Student: The target is a DUF2169 domain-containing protein from Pseudomonadota: MSQPRFPYPLQPLRVPGGWHITVNTLFEVEPGPDTMQWFSSALLLWGSCRDTGYCFNSHFEPEDDPDGEFVLEMGKVQYDRHGKIVRGSDAFLGEFRTRSKAAFIARVELFMQDPAA

The starting design, our first baseline, is a 94-residue minibinder: GKLVMTFLIDKEANQLIPMLPEVVDNLNVSGGMAIVEEDGIVRVSTNVFDADKEVTEEELANAIRRAFKAVGFEISDADFDELIFALAKAVKRR

Here is the predicted structure of the unmutated complex.
Amino acid sequence: MSQPRFPYPLQPLRVPGGWHITVNTLFEVEPGPDTMQWFSSALLLWGSCRDTGYCFNSHFEPEDDPDGEFVLEMGKVQYDRHGKIVRGSDAFLGEFRTRSKAAFIARVELFMQDPAA
Amino acid sequence: GKLVMTFLIDKEANQLIPMLPEVVDNLNVSGGMAIVEEDGIVRVSTNVFDADKEVTEEELANAIRRAFKAVGFEISDADFDELIFALAKAVKRR
């Protein structure tokens, strides 16, 4: 029996039309003493909606701490006519912190569904 | 030491894991890059700078573009731009 390439599948997410998850390293596993390596990415989830400019980044901190927090950073950027982010255009909209993976996922999905709220 | 960027890449799934940057004192990296492929996963590490220097977006982009080309990972210009924007912010966060 062949082994999976990574030990866990990606966490299912409900991604609305117009949104793109450019970096997805959130796996279907809970943070714990034996799983911290799967929460150490510099970009846990990075997503954007190019039609509106809304975007988000996320990470887990402190590094290697099973009692750490998911951190969601929400923002808005402008895109130029070539689809590139206009540097200096980013606006910070807010931060959400939680120890709960389920709450983190729910908040990411809520932001993608209704980023202006 | 050297500031090193490491990526885990599954080319069949078009999946990329940008690892947290680290300072490495004893990395044996000829030409500034190390590539290990095992069981369909490519681990590519490339140095960006001496650990004491500020990382520019251009230098980060150049190093990462070379790494992706070396391992055959294809990414659109738009997705690459977003990756570099996000990584530059993540590197500076610390």
């Amino acid at each position: 029996m062949s082994q999976p390439r990574f030990p866990y599948p990606l966490q299912p997410l409900r991604v609305p039309g117009g949104w793109h998850i450019t970096v997805n390293t959130l796996f279907e596993v809970e943070p714990g003493p034996d799983t911290m390596q799967w929460f150490s990415s510099a970009l846990l989830l990075w997503g954007s909606c190019r039609d509106t400019g809304y975007c988000f980044n996320s990470h887990f901190e402190p590094e290697d701490d099973p009692d750490g927090e998911f951190v969601l950073e929400m923002g808005k950027v402008q895109y130029d006519r070539h689809g590139k982010i206009v540097r200096g255009s980013d606006a910070f909209l807010g931060e959400f912190r939680t120890r709960s993976k389920a709450a983190f996922i729910a908040r990411v999905e809520l932001f993608m569904q209704d980023p202006a709220a | 030491g050297k500031l090193v960027m490491t990526f885990l890449i599954d080319k069949e799934a078009n999946q990329l894991i940008p690892m947290l940057p680290e300072v490495v004192d004893n990395l044996n990296v000829s030409g500034g890059m190390a590539i290990v492929e095992e069981d369909g996963i490519v681990r590519v590490s490339t140095n960006v700078f001496d650990a004491d220097k500020e990382v520019t977006e251009e230098e980060l982009a150049n190093a990462i573009r070379r790494a992706f080309k070396a391992v055959g990972f294809e990414i659109s210009d738009a997705d690459f731009d977003e990756l570099i924007f996000a990584l530059a912010k993540a590197v500076k966060r610390r």

Where do they meet?

Tutor: The binder's strands lie against the target's Arg5, Phe6 and loop around Ala42. Its second helix covers the target's Thr22, Leu43, Trp46 and Ile85. Every verdict on binding comes from a prediction, so structures and outcomes alike are computed, not measured.

Student: What does mutating leucine 20 to arginine do?

Tutor: The design ranks higher and becomes the baseline. In this binder loop, leucine rests against the target's Ala42 and Glu63. Arginine keeps those contacts and hydrogen-bonds to the backbone of target Phe39, Ser40 and Phe60. Its guanidinium group can donate to several carbonyls at once, which probably outweighs the contacts lost at target Arg5 and His59.

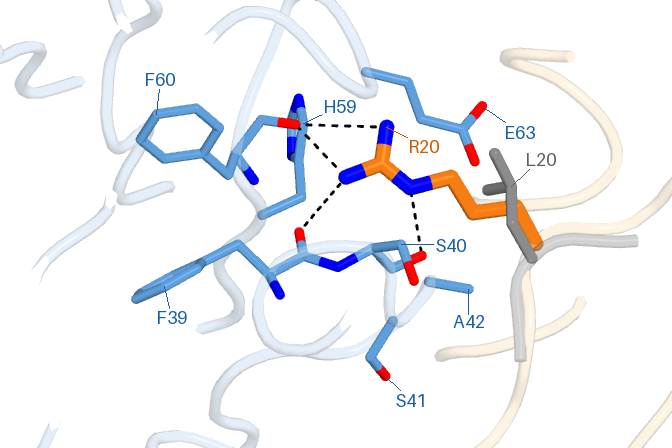
Leucine 20 to arginine near target Phe39, Ser40 and Phe60, with the old side chain gray, the new one orange and target residues blue. Throughout, dashed lines are the polar contacts of just the one model drawn; the description keeps to bonds found in a majority of the models.

Student: What about leucine 16 to phenylalanine with glutamate 57 to tyrosine?

Tutor: The predicted effect is positive, and both carry forward. On the binder's second strand, Phe16 settles against target Val23, which leucine only grazes. On the first helix, Tyr57 still lies against target Arg87 but gives up glutamate's salt bridge. Better packing may explain the gain, though neither mutation is tested alone.

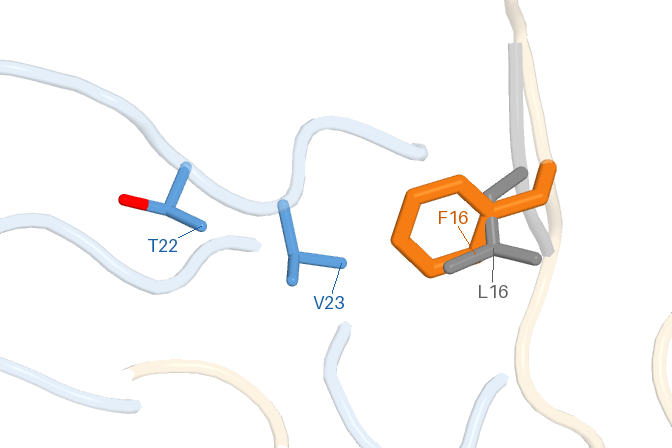
Leucine 16 to phenylalanine beside target Thr22 and Val23.

Student: And arginine 20 to leucine with glutamate 82 to aspartate?

Tutor: That pair ranks lower, so the baseline stays. Leucine cannot make arginine's hydrogen bonds to the target backbone. On the binder's second helix, the shorter Asp82 keeps the salt bridge to target Arg50 but loses hydrogen bonds to Trp46 and Ser48. Either mutation could be responsible.

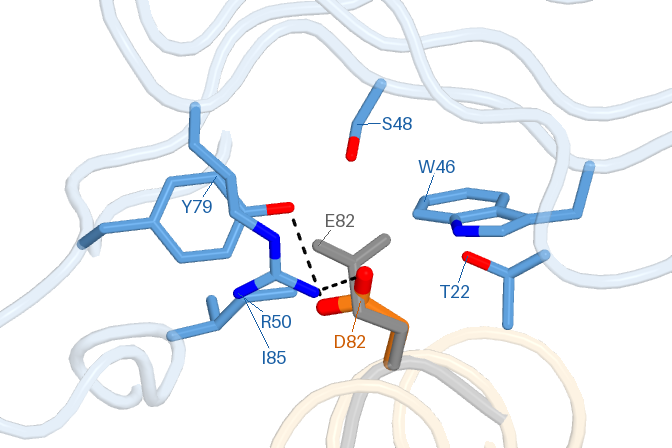
Glutamate 82 to aspartate among target Trp46, Ser48, Arg50 and Tyr79.

Student: How does glutamate 82 to leucine fare alongside alanine 90 to valine?

Tutor: Together they are predicted to stabilize the complex, and both join the baseline. Leu82 gives up glutamate's polar links to target Ser48, Arg50 and Tyr79, sitting against Thr22 and Ile85 while its backbone hydrogen-bonds to Trp46. Farther along the helix, Val90 only brushes target Ala42 and Leu43. Leucine may avoid the cost of partly burying a charge, but the credit belongs to the pair.

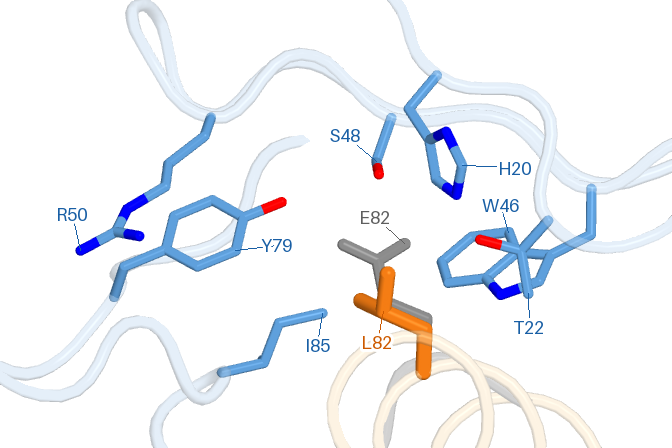
Glutamate 82 to leucine with target Thr22, Trp46, Arg50 and Ile85.

Student: Suppose we change proline 18 to tryptophan and arginine 20 to tyrosine?

Tutor: The design ranks far lower. Pro18, on the binder's second strand, fits against target Val23 and Leu43, with backbone hydrogen bonds to Ser41 and Ala42. Tryptophan meets Ser40 and Ser41 instead, and binder Met19 takes over those backbone bonds, suggesting a shifted strand. Tyr20 hydrogen-bonds to target Glu63 but loses arginine's hold on the target backbone.

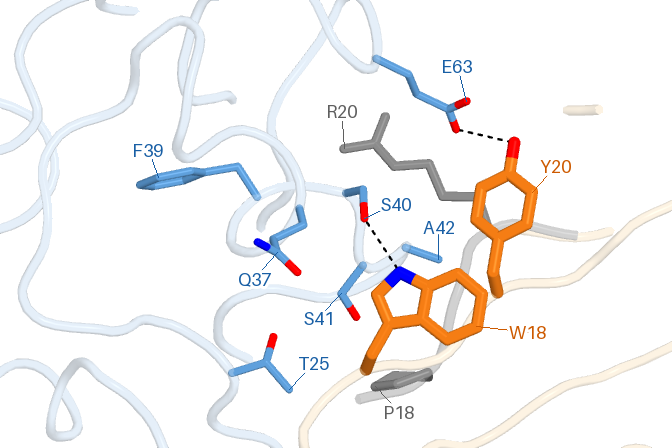
Arginine 20 to tyrosine and proline 18 to tryptophan near target Ser40, Ser41 and Glu63.

Student: What happens with phenylalanine 85 to valine plus arginine 93 to tyrosine?

Tutor: The predicted effect is strongly negative. From the binder's second helix, Phe85 spans target Trp46, Val77, Ile85 and Asp90, whereas valine reaches only Ile85. Tyr93 loses arginine's salt bridge to target Glu73 and finds no lasting partner. Uncovering a largely hydrophobic patch and removing a charge pair could both contribute.

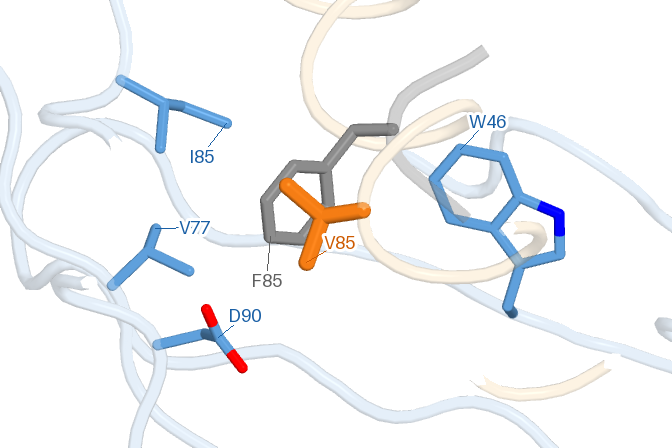
Phenylalanine 85 to valine beside target Trp46, Val77, Ile85 and Asp90.

Student: And aspartate 10 to proline with arginine 20 to proline?

Tutor: This ranks far below the baseline. Asp10, on the binder's first strand, normally pairs with target Arg5, while Arg20 bonds to the target backbone. The variant cannot be placed reliably, so its contacts are unknown. Proline can supply neither interaction and may also distort the binder's backbone.

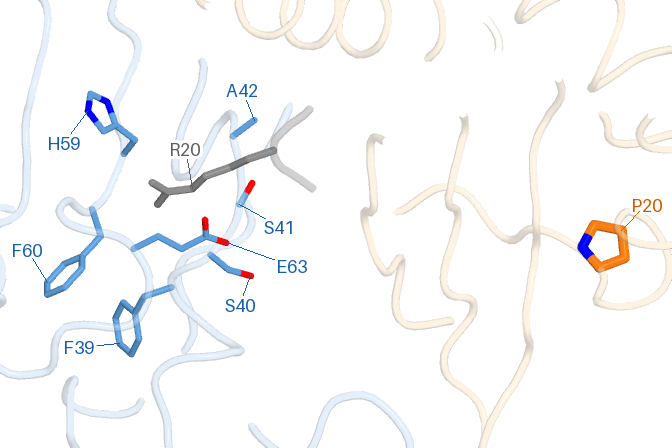
Arginine 20 to proline, with the variant laid onto the baseline's pose near target Phe39, Ser40 and Phe60.

Student: What does leucine 82 to phenylalanine do?

Tutor: It is predicted to destabilize the complex considerably. The ring keeps leucine's contacts with target Thr22 and Ile85 and also presses against Trp46, Gly47, Ser48 and Cys55. Those added contacts do not explain the drop by themselves, but the ring may be too bulky to fit without strain.

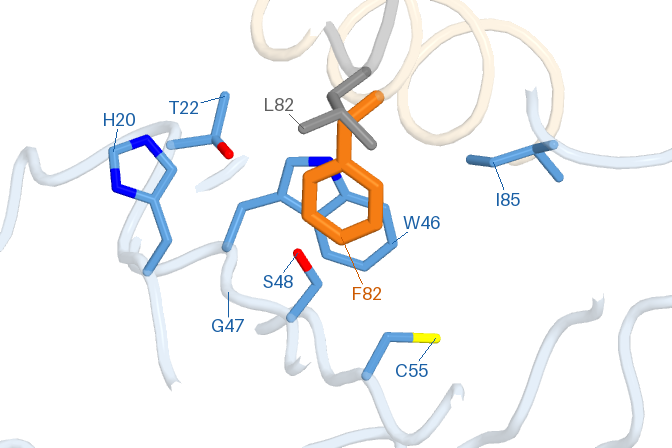
Leucine 82 to phenylalanine among target Thr22, Trp46, Gly47, Ser48 and Cys55.

Student: How about aspartate 79 to glutamate?

Tutor: The design ranks lower. Asp79, on the binder's second helix, hydrogen-bonds to both His20 and Thr22 on a target strand. Glutamate keeps only His20. Since the charge is the same, the extra methylene probably puts the carboxylate out of position to bridge the two.

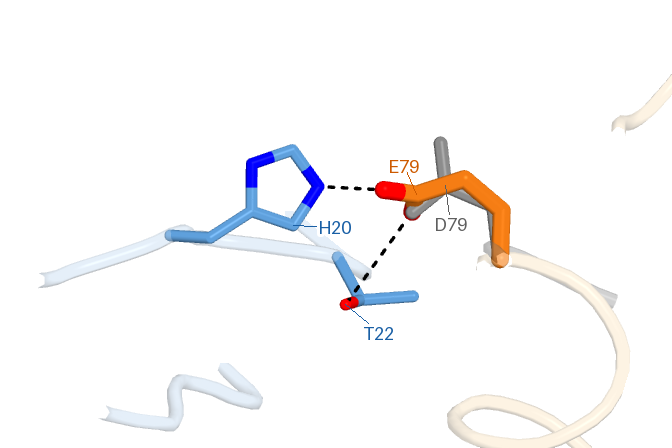
Aspartate 79 to glutamate beside target His20 and Thr22.

Student: And leucine 82 to asparagine?

Tutor: The predicted effect is about neutral, so leucine stays. Asparagine retains the contact with target Thr22 and the backbone hydrogen bond to Trp46, though it loses Ile85. A polar residue of similar size does about as well as leucine, suggesting that size matters more here than hydrophobicity.

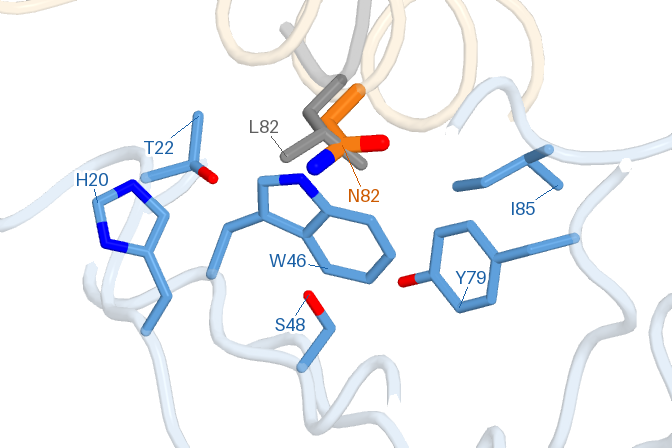
Leucine 82 to asparagine with target Thr22, Trp46 and Ile85.

Student: What comes of glutamate 12 to tryptophan with proline 18 to tryptophan?

Tutor: The pair ranks far lower. In a binder loop, Trp12 exchanges glutamate's salt bridge to target Arg5 for a glancing touch. Trp18 rests on target Ser41, without proline's backbone hydrogen bonds or its fit against Val23 and Leu43. Both designs containing Trp18 fare poorly, although each includes another mutation.

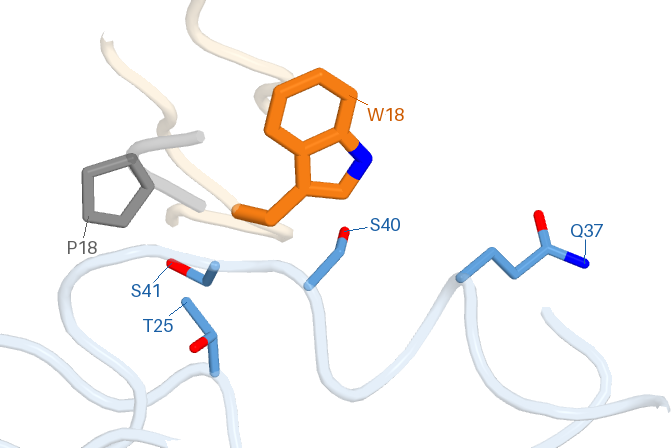
Proline 18 to tryptophan near target Ser40 and Ser41, with the old binder laid onto the new pose.

Student: What about isoleucine 41 to glycine and valine 90 to alanine?

Tutor: Their predicted effect is negative. Ile41, on the binder's fifth strand, leans on target Arg5 and Phe6, while glycine scarcely reaches Arg5. Binder Glu12 also loses its salt bridge to that arginine. Position 90 makes little contact either way, so glycine seems the likelier cause, but the pairing leaves that open.

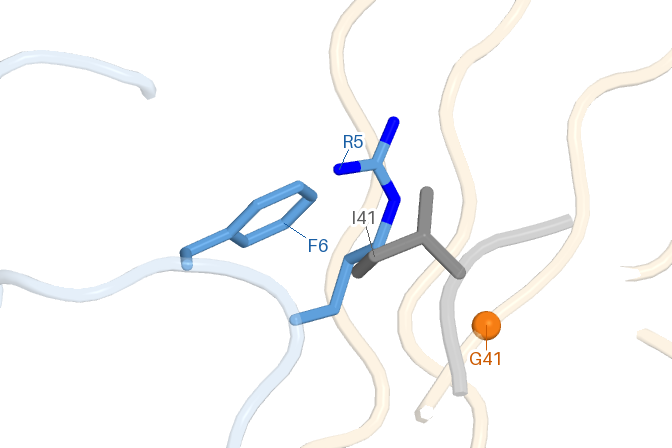
Isoleucine 41 to glycine beside target Arg5 and Phe6.

Student: How does isoleucine 9 to leucine compare?

Tutor: It ranks about the same, and the baseline keeps isoleucine. At this position on the binder's first strand, either side chain only skims target Phe6. Swapping similar hydrophobic residues presumably changes little at the interface.

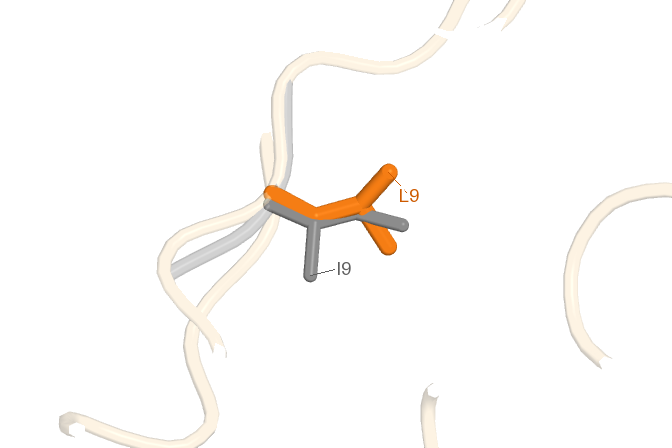
Isoleucine 9 to leucine, with no target residue close enough to be drawn.

Student: And proline 18 to glutamine?

Tutor: That mutation is predicted to destabilize the complex greatly. Glutamine hydrogen-bonds to target Ser40 and the backbone of Gln37, but loses proline's packing with Val23 and Leu43 and its backbone bonds to Ser41 and Ala42. Binder Arg20 also lets go of target Phe39. Here position 18 changes alone, suggesting that proline's compact, rigid ring sets up a fit that new polar contacts cannot replace.

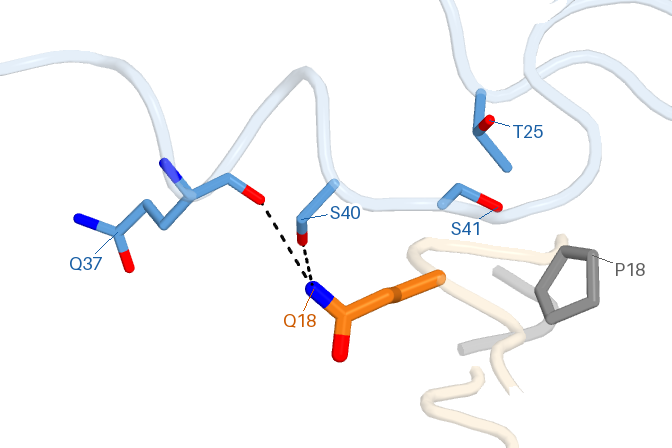
Proline 18 to glutamine near target Gln37, Ser40 and Ser41, with the old binder laid onto the new pose.

Student: What follows from leucine 82 to tryptophan with leucine 83 to glutamine?

Tutor: The predicted effect is large and negative. Trp82 reaches beyond leucine's partners to target Ser48, Cys55 and Val77, while binder Asp79 loses target Thr22 and binder Phe16 loses target Val23. That suggests crowding, as with phenylalanine at 82. Position 83 has only marginal target contact before and after, but glutamine there might disturb the binder's own packing.

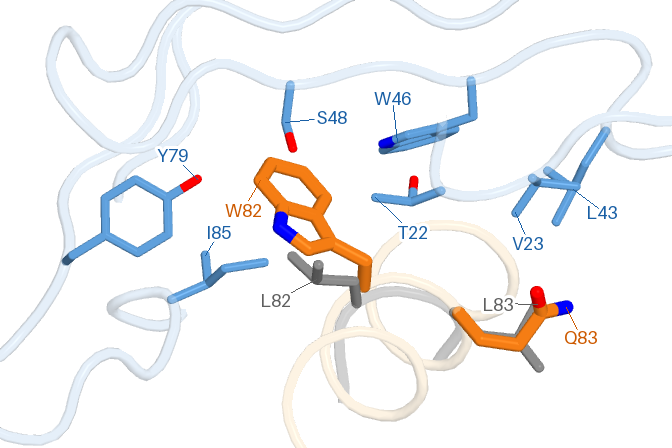
Leucine 82 to tryptophan and leucine 83 to glutamine among target Thr22, Val23, Trp46 and Ser48.

Student: What does aspartate 79 to leucine do?

Tutor: The design ranks far lower. No dependable arrangement of the complex emerges, so leucine's contacts cannot be described. Its side chain cannot make aspartate's hydrogen bonds to target His20 and Thr22, which plausibly explains why it costs more than glutamate does.

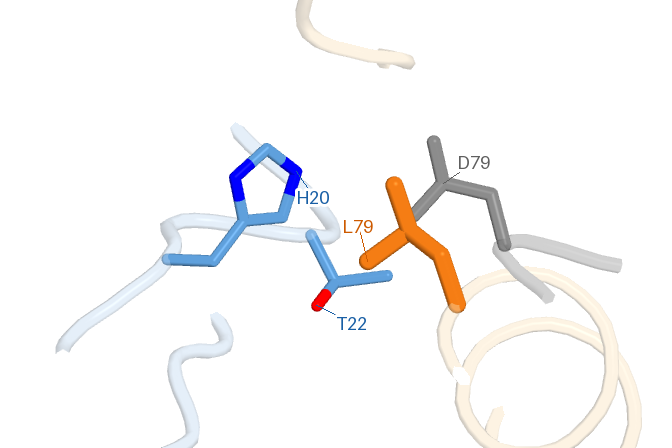
Aspartate 79 to leucine with target His20 and Thr22.

Student: Which design is best overall?

Tutor: The current baseline, which ranks far higher than the start and has a confidently predicted interface. It carries leucine 16 to phenylalanine, leucine 20 to arginine, glutamate 57 to tyrosine, glutamate 82 to leucine and alanine 90 to valine. Its sequence is: GKLVMTFLIDKEANQFIPMRPEVVDNLNVSGGMAIVEEDGIVRVSTNVFDADKEVTYEELANAIRRAFKAVGFEISDADFDLLIFALAKVVKRR

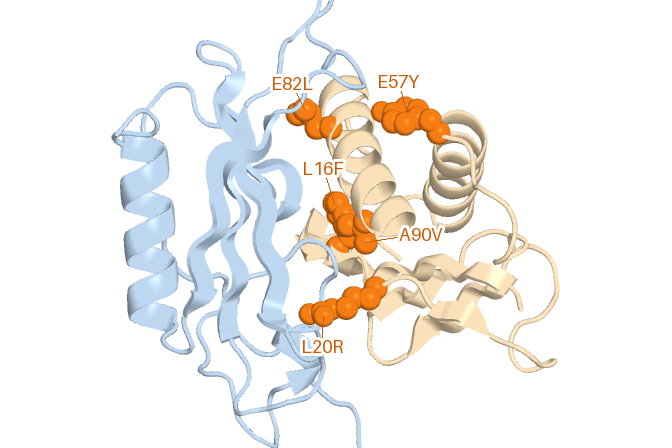
The whole final complex, with the target pale blue, the binder pale orange and side chains that differ from the start as orange spheres.

Student: So what does this target want from a binder?

Tutor: Around the target's Ala42 loop, the predictions favor a compact proline at binder position 18 and an arginine at 20 to donate hydrogen bonds to the target backbone. On the binder's second helix, they favor a short aspartate at 79, bridging target His20 and Thr22, and a medium-sized, uncharged residue at 82, such as leucine or asparagine.

Paired mutations give less certain support to aromatic residues at binder positions 16 and 57, Phe85 over target Trp46, Ile41 against target Phe6, acidic side chains near target Arg5, and Arg93 opposite target Glu73. The predictions argue against replacing binder Pro18 or Arg20, lengthening Asp79 or making it hydrophobic, and putting a large ring at 82, even when it touches more of the target.